# Designing a minibinder against LppP

The target is the putative lipoprotein LppP from Mycobacterium tuberculosis.

Target sequence: CAWKPPTTRPSPPNTCKDSDGPTADTVRQAIAAVPIVVPGSKWVEITRGHTRNCRLHWVQIIPTIASQSTPQQLLFFDRNIPLGSPTRNPKPYITVLPAGDDTVTVQYQWQIGSDQECCPTGIGTVRFHIGSDGKLEALGSIPHQ

Starting binder: LRRFFEEFARAKNLKIRFEDGKLFVTADGNTQEYNLEYNAELVMFQLHRQYGGDPEAVKRVFQ

Predicted complex (target, then binder):
């Protein structure tokens, strides 16, 4: 029984253990600390993910009352330790691209000129990782700050 | 609504899975989890921004 079927295809997604990420309490507390910016609304999680090494996690939040250009925020975690937000103020059109081994690439977009709300043409990316001091660190400038 | 996500995923060669009101999207061995409960329209726009697509098609789904 030395021969095995080929298993060269990548493993299914989410190779991390459930305990690798922030707990529900940690996420709830981090969200609660973000100031409300849309009256009558609260922040809710719409997306989350992590790096392939399972260390850097992120949660993306939006207001419950939202438009296509709604302000959004990212919250980063070193496993269960909050690292805060990459920007002081919420920004619209945040897209987190598929992560690398230990970096998270965030795409920011913005309207230029007569751009329609659906369809911003401004675009830029920045990568984030956990720096040697254990803090969230941007590798380059955050676009259109 | 599910059909729209499935057709988009097929067109963009993405692996998706639905579970308990959530959508899991896998690309390049990396999975992102989307919560469709709060704003599925915004999730659709975000996927179209990330993987390409026609934003007018998203509008039509929610008209």
């Amino acid at each position: 029984c030395a021969w095995k079927p080929p298993t060269t295809r990548p493993s299914p997604p989410n190779t991390c253990k459930d305990s690798d990420g922030p707990t529900a309490d940690t996420v709830r507390q981090a969200i609660a600390a973000v100031p409300i910016v849309v009256p009558g609304s609260k922040w809710v999680e719409i997306t989350r993910g992590h790096t392939r090494n399972c260390r850097l996690h992120w949660v993306q939040i939006i207001p419950t009352i939202a438009s296509q250009s709604t302000p959004q925020q990212l919250l980063f975690f070193d496993r269960n330790i909050p690292l805060g937000s990459p920007t002081r103020n919420p920004k619209p059109y945040i897209t987190v691209l598929p992560a690398g081994d230990d970096t998270v690439t965030v795409q920011y977009q913005w309207q230029i000129g007569s751009d329609q709300e659906c369809c911003p043409t401004g675009i830029g990316t920045v990568r984030f990782h956990i720096g040697s001091d254990g803090k969230l660190e941007a590798l380059g400038s955050i676009p259109h700050q | 609504l599910r059909r729209f996500f499935e057709e988009f995923a097929r067109a963009k060669n993405l692996k998706i899975r639905f579970e308990d009101g959530k959508l899991f999207v896998t690309a390049d061995g990396n999975t992102q989890e989307y919560n469709l409960e709060y704003n599925a329209e915004l999730v659709m726009f975000q996927l179209h921004r990330q993987y390409g697509g026609d934003p007018e098609a998203v509008k039509r789904v929610f008209q």

Every structure and binding outcome here is predicted by computation rather than measured.

## Isoleucine, leucine and asparagine in place of Thr26, Thr31 and Gln32

Q: True or false: these binder mutations change predicted binding very little.

A: True, so the parent sequence, the best so far, stays. Asn32 loses glutamine's hydrogen bonds to the target backbone at Val96 and Leu97, and positions 26 and 31 leave target Pro13. New hydrogen bonds elsewhere may compensate.

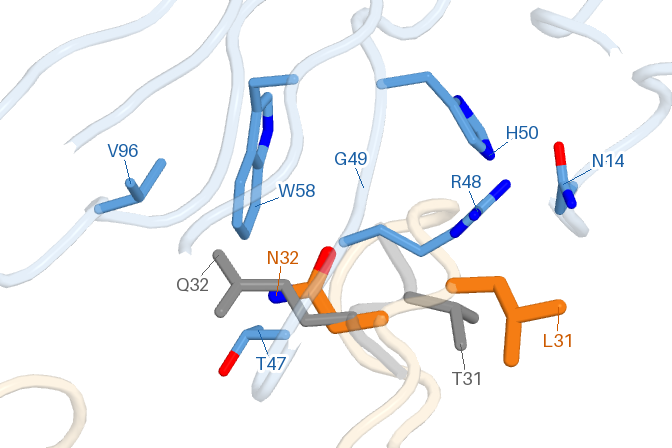
Asn32 and Leu31 (orange) replace Gln32 and Thr31 (gray), with target Asn14, Trp58 and Val96 (blue). Each close-up shows one of several predicted models, with close polar atoms joined by dashes; a bond that most other predictions lack is treated as absent in the text.

## Methionine and tyrosine in place of Gln32 and Asn39

Q: With this pair, would the modelled complex be more or less stable?

A: About equally stable. Met32 keeps target Trp58 but cannot make glutamine's hydrogen bonds. Tyr39 may offset this by lying against target Ile62, Ala66 and Ser67.

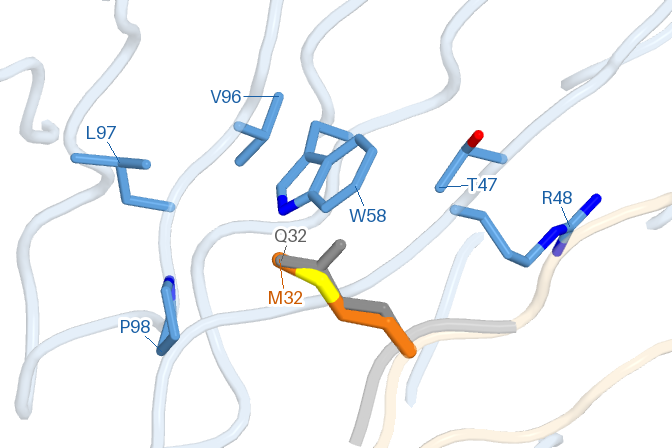
Methionine in place of Gln32, with target Trp58 and Val96.

## Leucine, alanine and phenylalanine in place of Ala27, Thr31 and Arg49

Q: Could you tell me whether this trio improves predicted affinity?

A: No, it holds steady. Phe49 retains target Tyr93 and trades arginine's hydrogen bond to target Cys118 for packing against Gln109 and Pro120. Leu27 and Ala31 only graze the target.

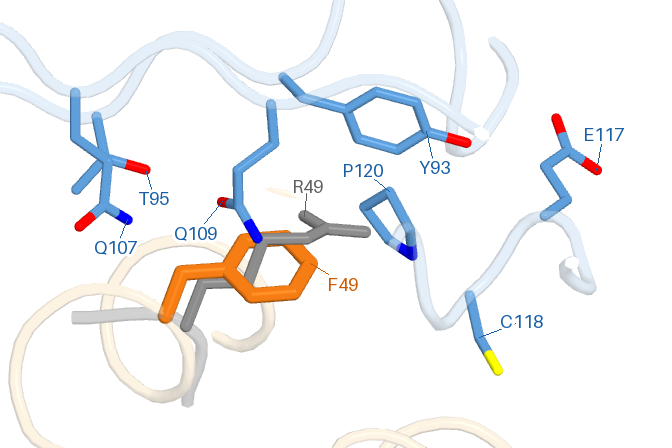
Phenylalanine in place of Arg49, with target Tyr93, Gln109 and Pro120.

## Aspartate in place of Glu33

Q: True or false: aspartate here weakens predicted binding.

A: True. Glu33 pairs its backbone with target Arg48 and rests against that residue; Asp33 bonds to target Thr47 instead. Binder Gln32 also loses its hydrogen bonds, suggesting that the shorter side chain unsettles their shared strand.

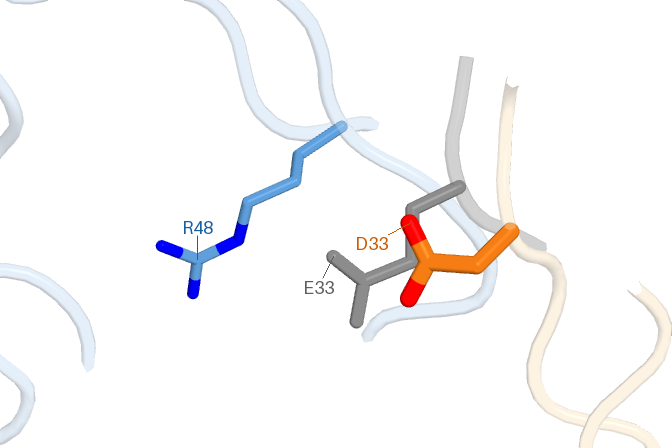
Aspartate in place of Glu33, with target Arg48.

## Methionine in place of Ala27

Q: Is methionine here harmful or helpful?

A: Harmful, the prediction suggests. Ala27, on the second strand, only brushes target Pro98, and methionine finds no lasting partner. The contacts do not explain the drop.

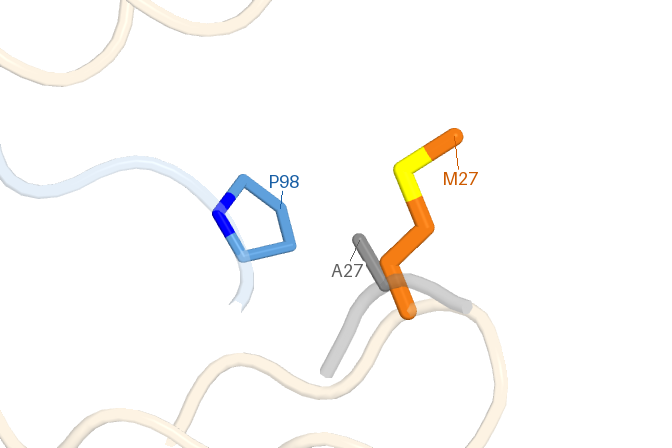
Methionine in place of Ala27, with target Pro98.

## Glutamate, glutamine and phenylalanine in place of Thr26, Glu33 and Leu42

Q: Does this variant hold the target any differently?

A: Not really, as modelled. Gln33 keeps the pairing with target Arg48 and removes a negative charge beside target Glu45, while Phe42 additionally reaches target Gln72. Binder Arg49 loses its hydrogen bond, perhaps cancelling any gain.

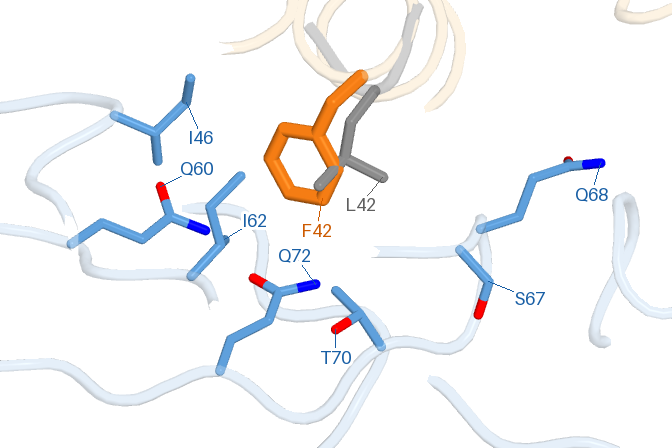
Phenylalanine in place of Leu42, with target Ile46, Ile62 and Gln72.

## Arginine in place of Thr31

Q: True or false: arginine here leaves predicted binding close to the parent sequence's.

A: True. A salt bridge with target Asp18 replaces contact with Pro13, but binder Gln32 loses its hydrogen bonds, plausibly an even trade.

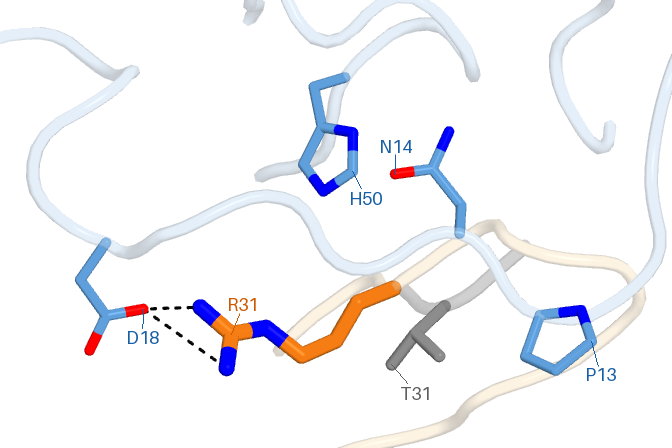
Arginine in place of Thr31, with target Pro13 and Asp18.

## Tyrosine in place of Phe45

Q: Would tyrosine here make the computed complex more or less stable?

A: Less stable. Phe45, on the second helix, touches target Gln68 and Cys118; tyrosine keeps only Gln68. Binder Arg49 and Gln50 lose hydrogen bonds too, so in this setting the added hydroxyl may disturb how the helix sits.

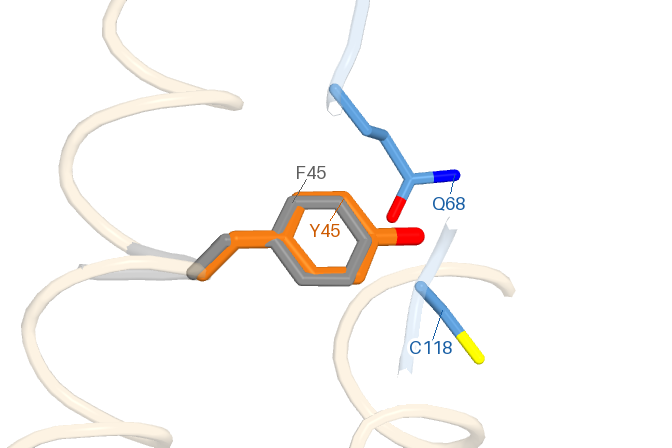
Tyrosine in place of Phe45, with target Gln68 and Cys118.

## Serine and tyrosine in place of Asn35 and Phe45

Q: Can you say whether this pair raises predicted affinity?

A: No, it probably drops. Ser35 preserves the backbone pairing with target Ile46, while Tyr45 and Arg49 again lose target Cys118. Serine seems to offer no rescue.

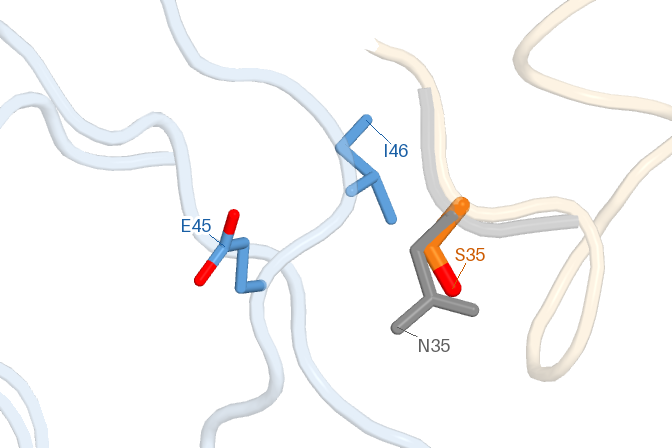
Serine in place of Asn35, with target Glu45 and Ile46.

## Glutamine, phenylalanine and tyrosine in place of Glu33, Tyr34 and Phe45

Q: True or false: these mutations weaken predicted binding.

A: False, it strengthens, and all three enter the parent sequence. Gln33 removes the like charge near target Glu45, and Phe34 stays against target Thr47. This time Tyr45 hydrogen-bonds to target Gln68 and retains Cys118. No single mutation can take the credit, and tyrosine's effect appears to depend on its company.

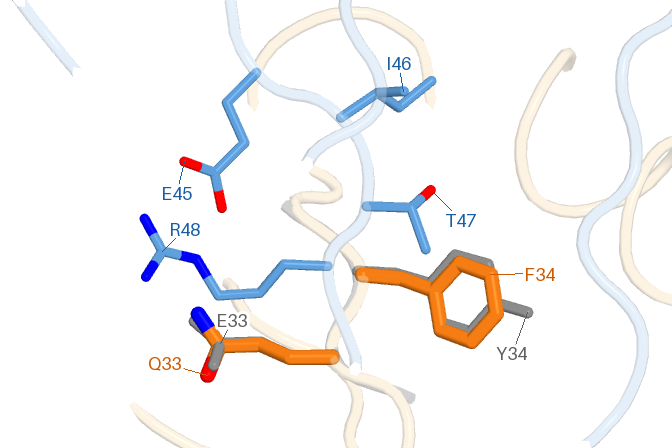
Gln33 and Phe34 replace Glu33 and Tyr34, with target Glu45, Thr47 and Arg48.

## Glutamate in place of Tyr38

Q: Does glutamate here harm or help?

A: It is predicted to help, and is carried forward. Both side chains rest on target Val44 from a binder loop, while binder Lys59 picks up target Cys118. These small changes leave the cause unclear.

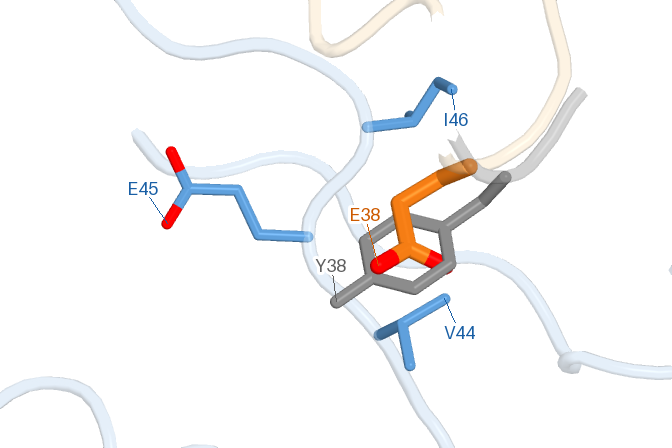
Glutamate in place of Tyr38, with target Val44.

## Valine in place of Asn39

Q: With valine swapped in, does the binder's modelled grip change?

A: Yes, it loosens greatly. Asn39 lies against target Ile62, whereas valine moves to Val44 and Ile46. The whole binder shifts, and its Gln32 loses target Trp58 and Val96. Since tyrosine was tolerated earlier, valine's branching near the backbone may be the difficulty.

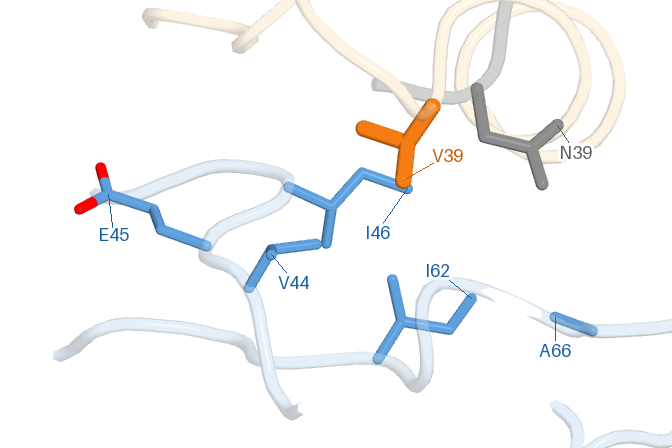
Valine in place of Asn39, with target Val44, Ile46 and Ile62.

## Lysine and tyrosine in place of Ala27 and Leu42

Q: True or false: this pair hardly alters predicted binding.

A: True. Tyr42 keeps target Ile62 and hydrogen-bonds to Gln72, while Lys27 makes no stable contact. Binder Tyr45 loses its bond to target Gln68, so gains and losses may balance.

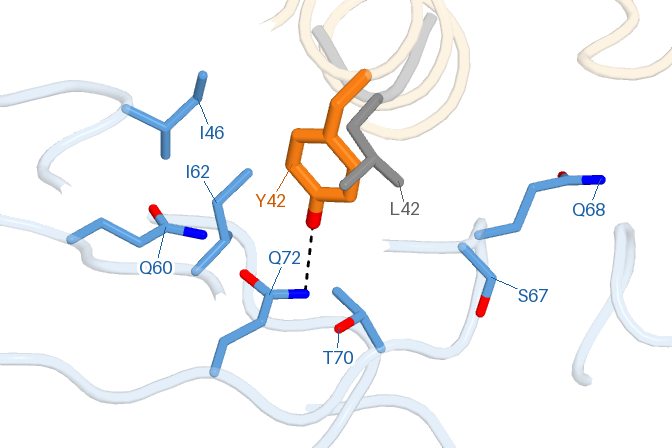
Tyrosine in place of Leu42, with target Ile62 and Gln72.

## Leucine, methionine and phenylalanine in place of Gly29, Asn35 and Gln50

Q: Would these mutations leave the predicted complex more or less stable?

A: Far less stable, with no reliable placement of the binder. In the parent sequence, Asn35 and Gln50 hydrogen-bond to the target backbone at Glu45 and Val96. Nonpolar side chains cannot do that, though losing the flexible loop glycine could also matter.

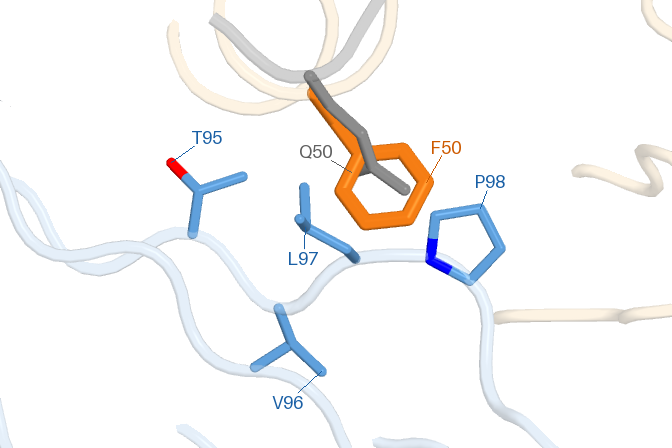
Phenylalanine in place of Gln50, with target Thr95 and Val96.

## Lysine and phenylalanine in place of Phe34 and Tyr51

Q: Would you tell me whether this pair improves computed affinity?

A: Yes, slightly, and both join the parent sequence. Lys34 still touches target Thr47, and Phe51 target Pro98, while binder Gln32 gains contact with Thr47. Position 34 evidently needs no ring, but the source of the gain is uncertain.

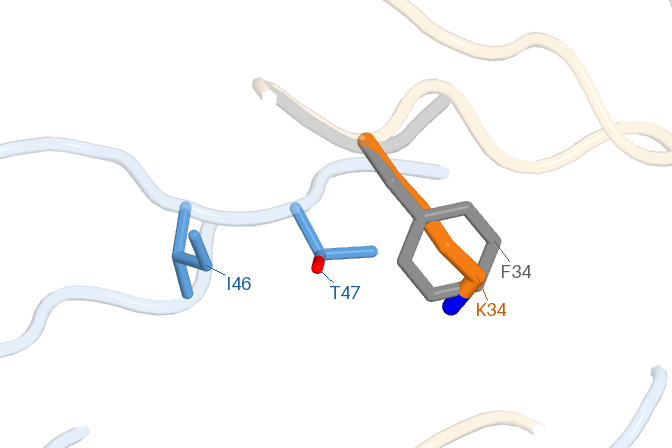
Lysine in place of Phe34, with target Ile46 and Thr47.

## Histidine in place of Lys34

Q: True or false: histidine here is predicted to make a weaker binder.

A: False; predicted binding barely shifts, and lysine stays. Histidine keeps the contact with target Thr47 and adds a hydrogen bond, which may merely replace one to water.

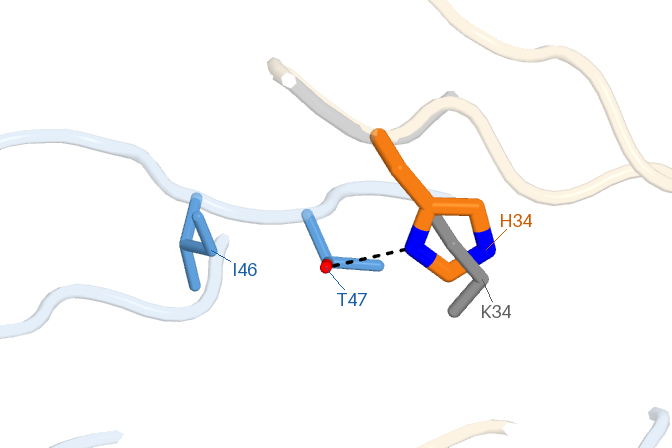
Histidine in place of Lys34, with target Ile46 and Thr47.

## Glutamine and tyrosine in place of Asp28 and Glu41

Q: Is this pair harmful or helpful?

A: Neither, by prediction. Gln28 keeps a backbone-mediated bond with target Arg52 and reaches Pro98. Tyr41 meets target Gln68, where glutamate had no regular partner. These additions may be too peripheral to matter.

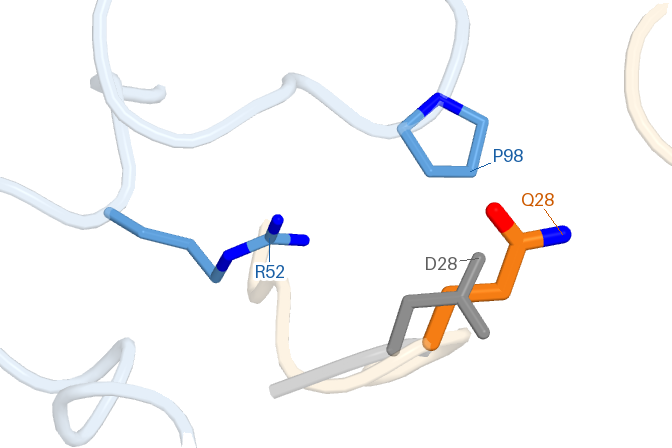
Glutamine in place of Asp28, with target Arg52 and Pro98.

## Methionine and valine in place of Gln32 and Pro55

Q: Does this variant hold on any differently?

A: Yes, its predicted hold is far poorer, and its position is uncertain. Gln32 had bonded to target Val96, and Pro55, on the third helix, had rested on target Cys119. Met32 was tolerated earlier, casting suspicion on valine, but that variant included Tyr39 and had a different parent sequence.

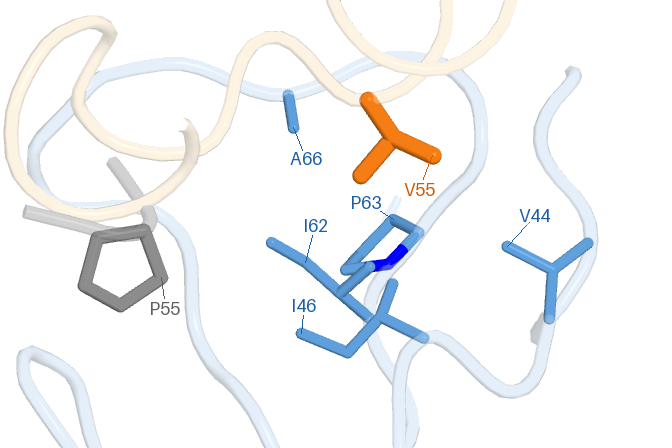
Valine in place of Pro55, with the old binder overlaid on the new pose and target Val44, Ile46 and Ile62.

## Lysine, asparagine and isoleucine in place of Thr31, Glu41 and Gln50

Q: True or false: this trio makes little difference to predicted binding.

A: False; it deteriorates sharply, and no dependable arrangement emerges. Thr31 and Glu41 had little or no target contact, whereas Gln50 touched target Thr95 and bonded to Val96. Losing that glutamine is a plausible cause, though no variant isolates it.

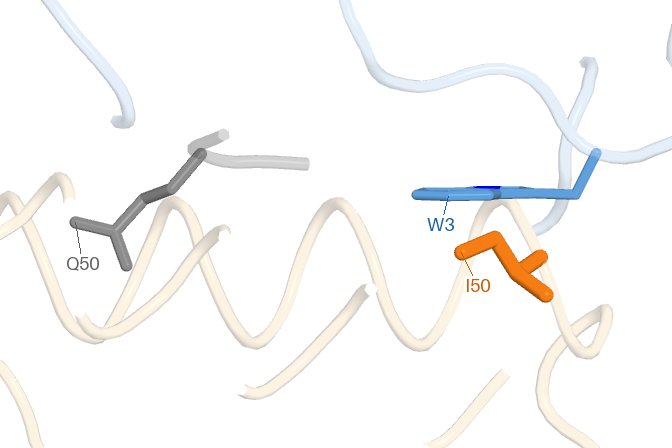
Isoleucine in place of Gln50, with the old binder overlaid on the new pose and target Trp3.

## What LppP wants from a binder

The best design carries Gln33, Lys34, Glu38, Tyr45 and Phe51. It is predicted to bind far better than the starting binder, with a confidently modelled interface.

Final binder: LRRFFEEFARAKNLKIRFEDGKLFVTADGNTQQKNLEENAELVMYQLHRQFGGDPEAVKRVFQ

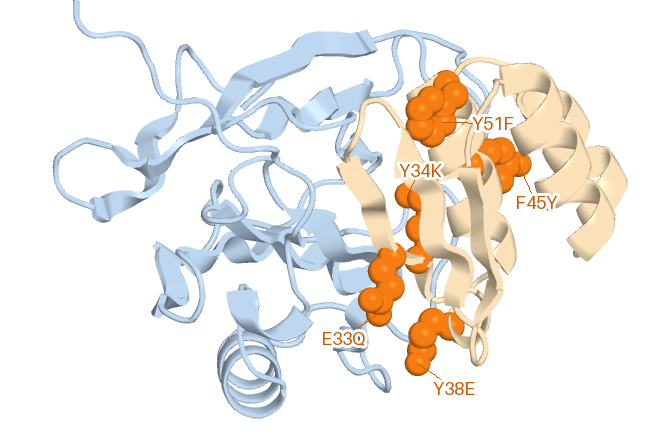
The final complex, with the target pale blue, the binder pale orange and mutated side chains as orange spheres.

The predictions favor a binder strand whose positions 33 and 35 pair with the target backbone at Arg48 and Ile46. Glutamine suits 33, probably because it keeps glutamate's length without repelling target Glu45. Nearby, binder Gln32 lies against target Trp58 and bonds to Val96, while position 34 accepts lysine or a ring against target Thr47. The following binder loop does well with Glu38 and Asn39.

On the binder's helices, the favored arrangement has leucine or an aromatic at 42 against target Ile62, Gln46 bonding to target Gln60, and Gln50 to target Val96. Binder Tyr45, Arg49, Pro55 and Lys59 cover target Cys118 and Cys119, although tyrosine came out ahead only alongside mutations at 33 and 34.

The predictions disfavor aspartate at 33, methionine at 27 and especially valine at 39. They also suggest keeping Gln50 and Pro55, with less certainty because those were only changed in combinations. Extra contacts often bring no predicted gain, so preserving the strand pairing and the hydrogen bonds to the target's backbone comes first.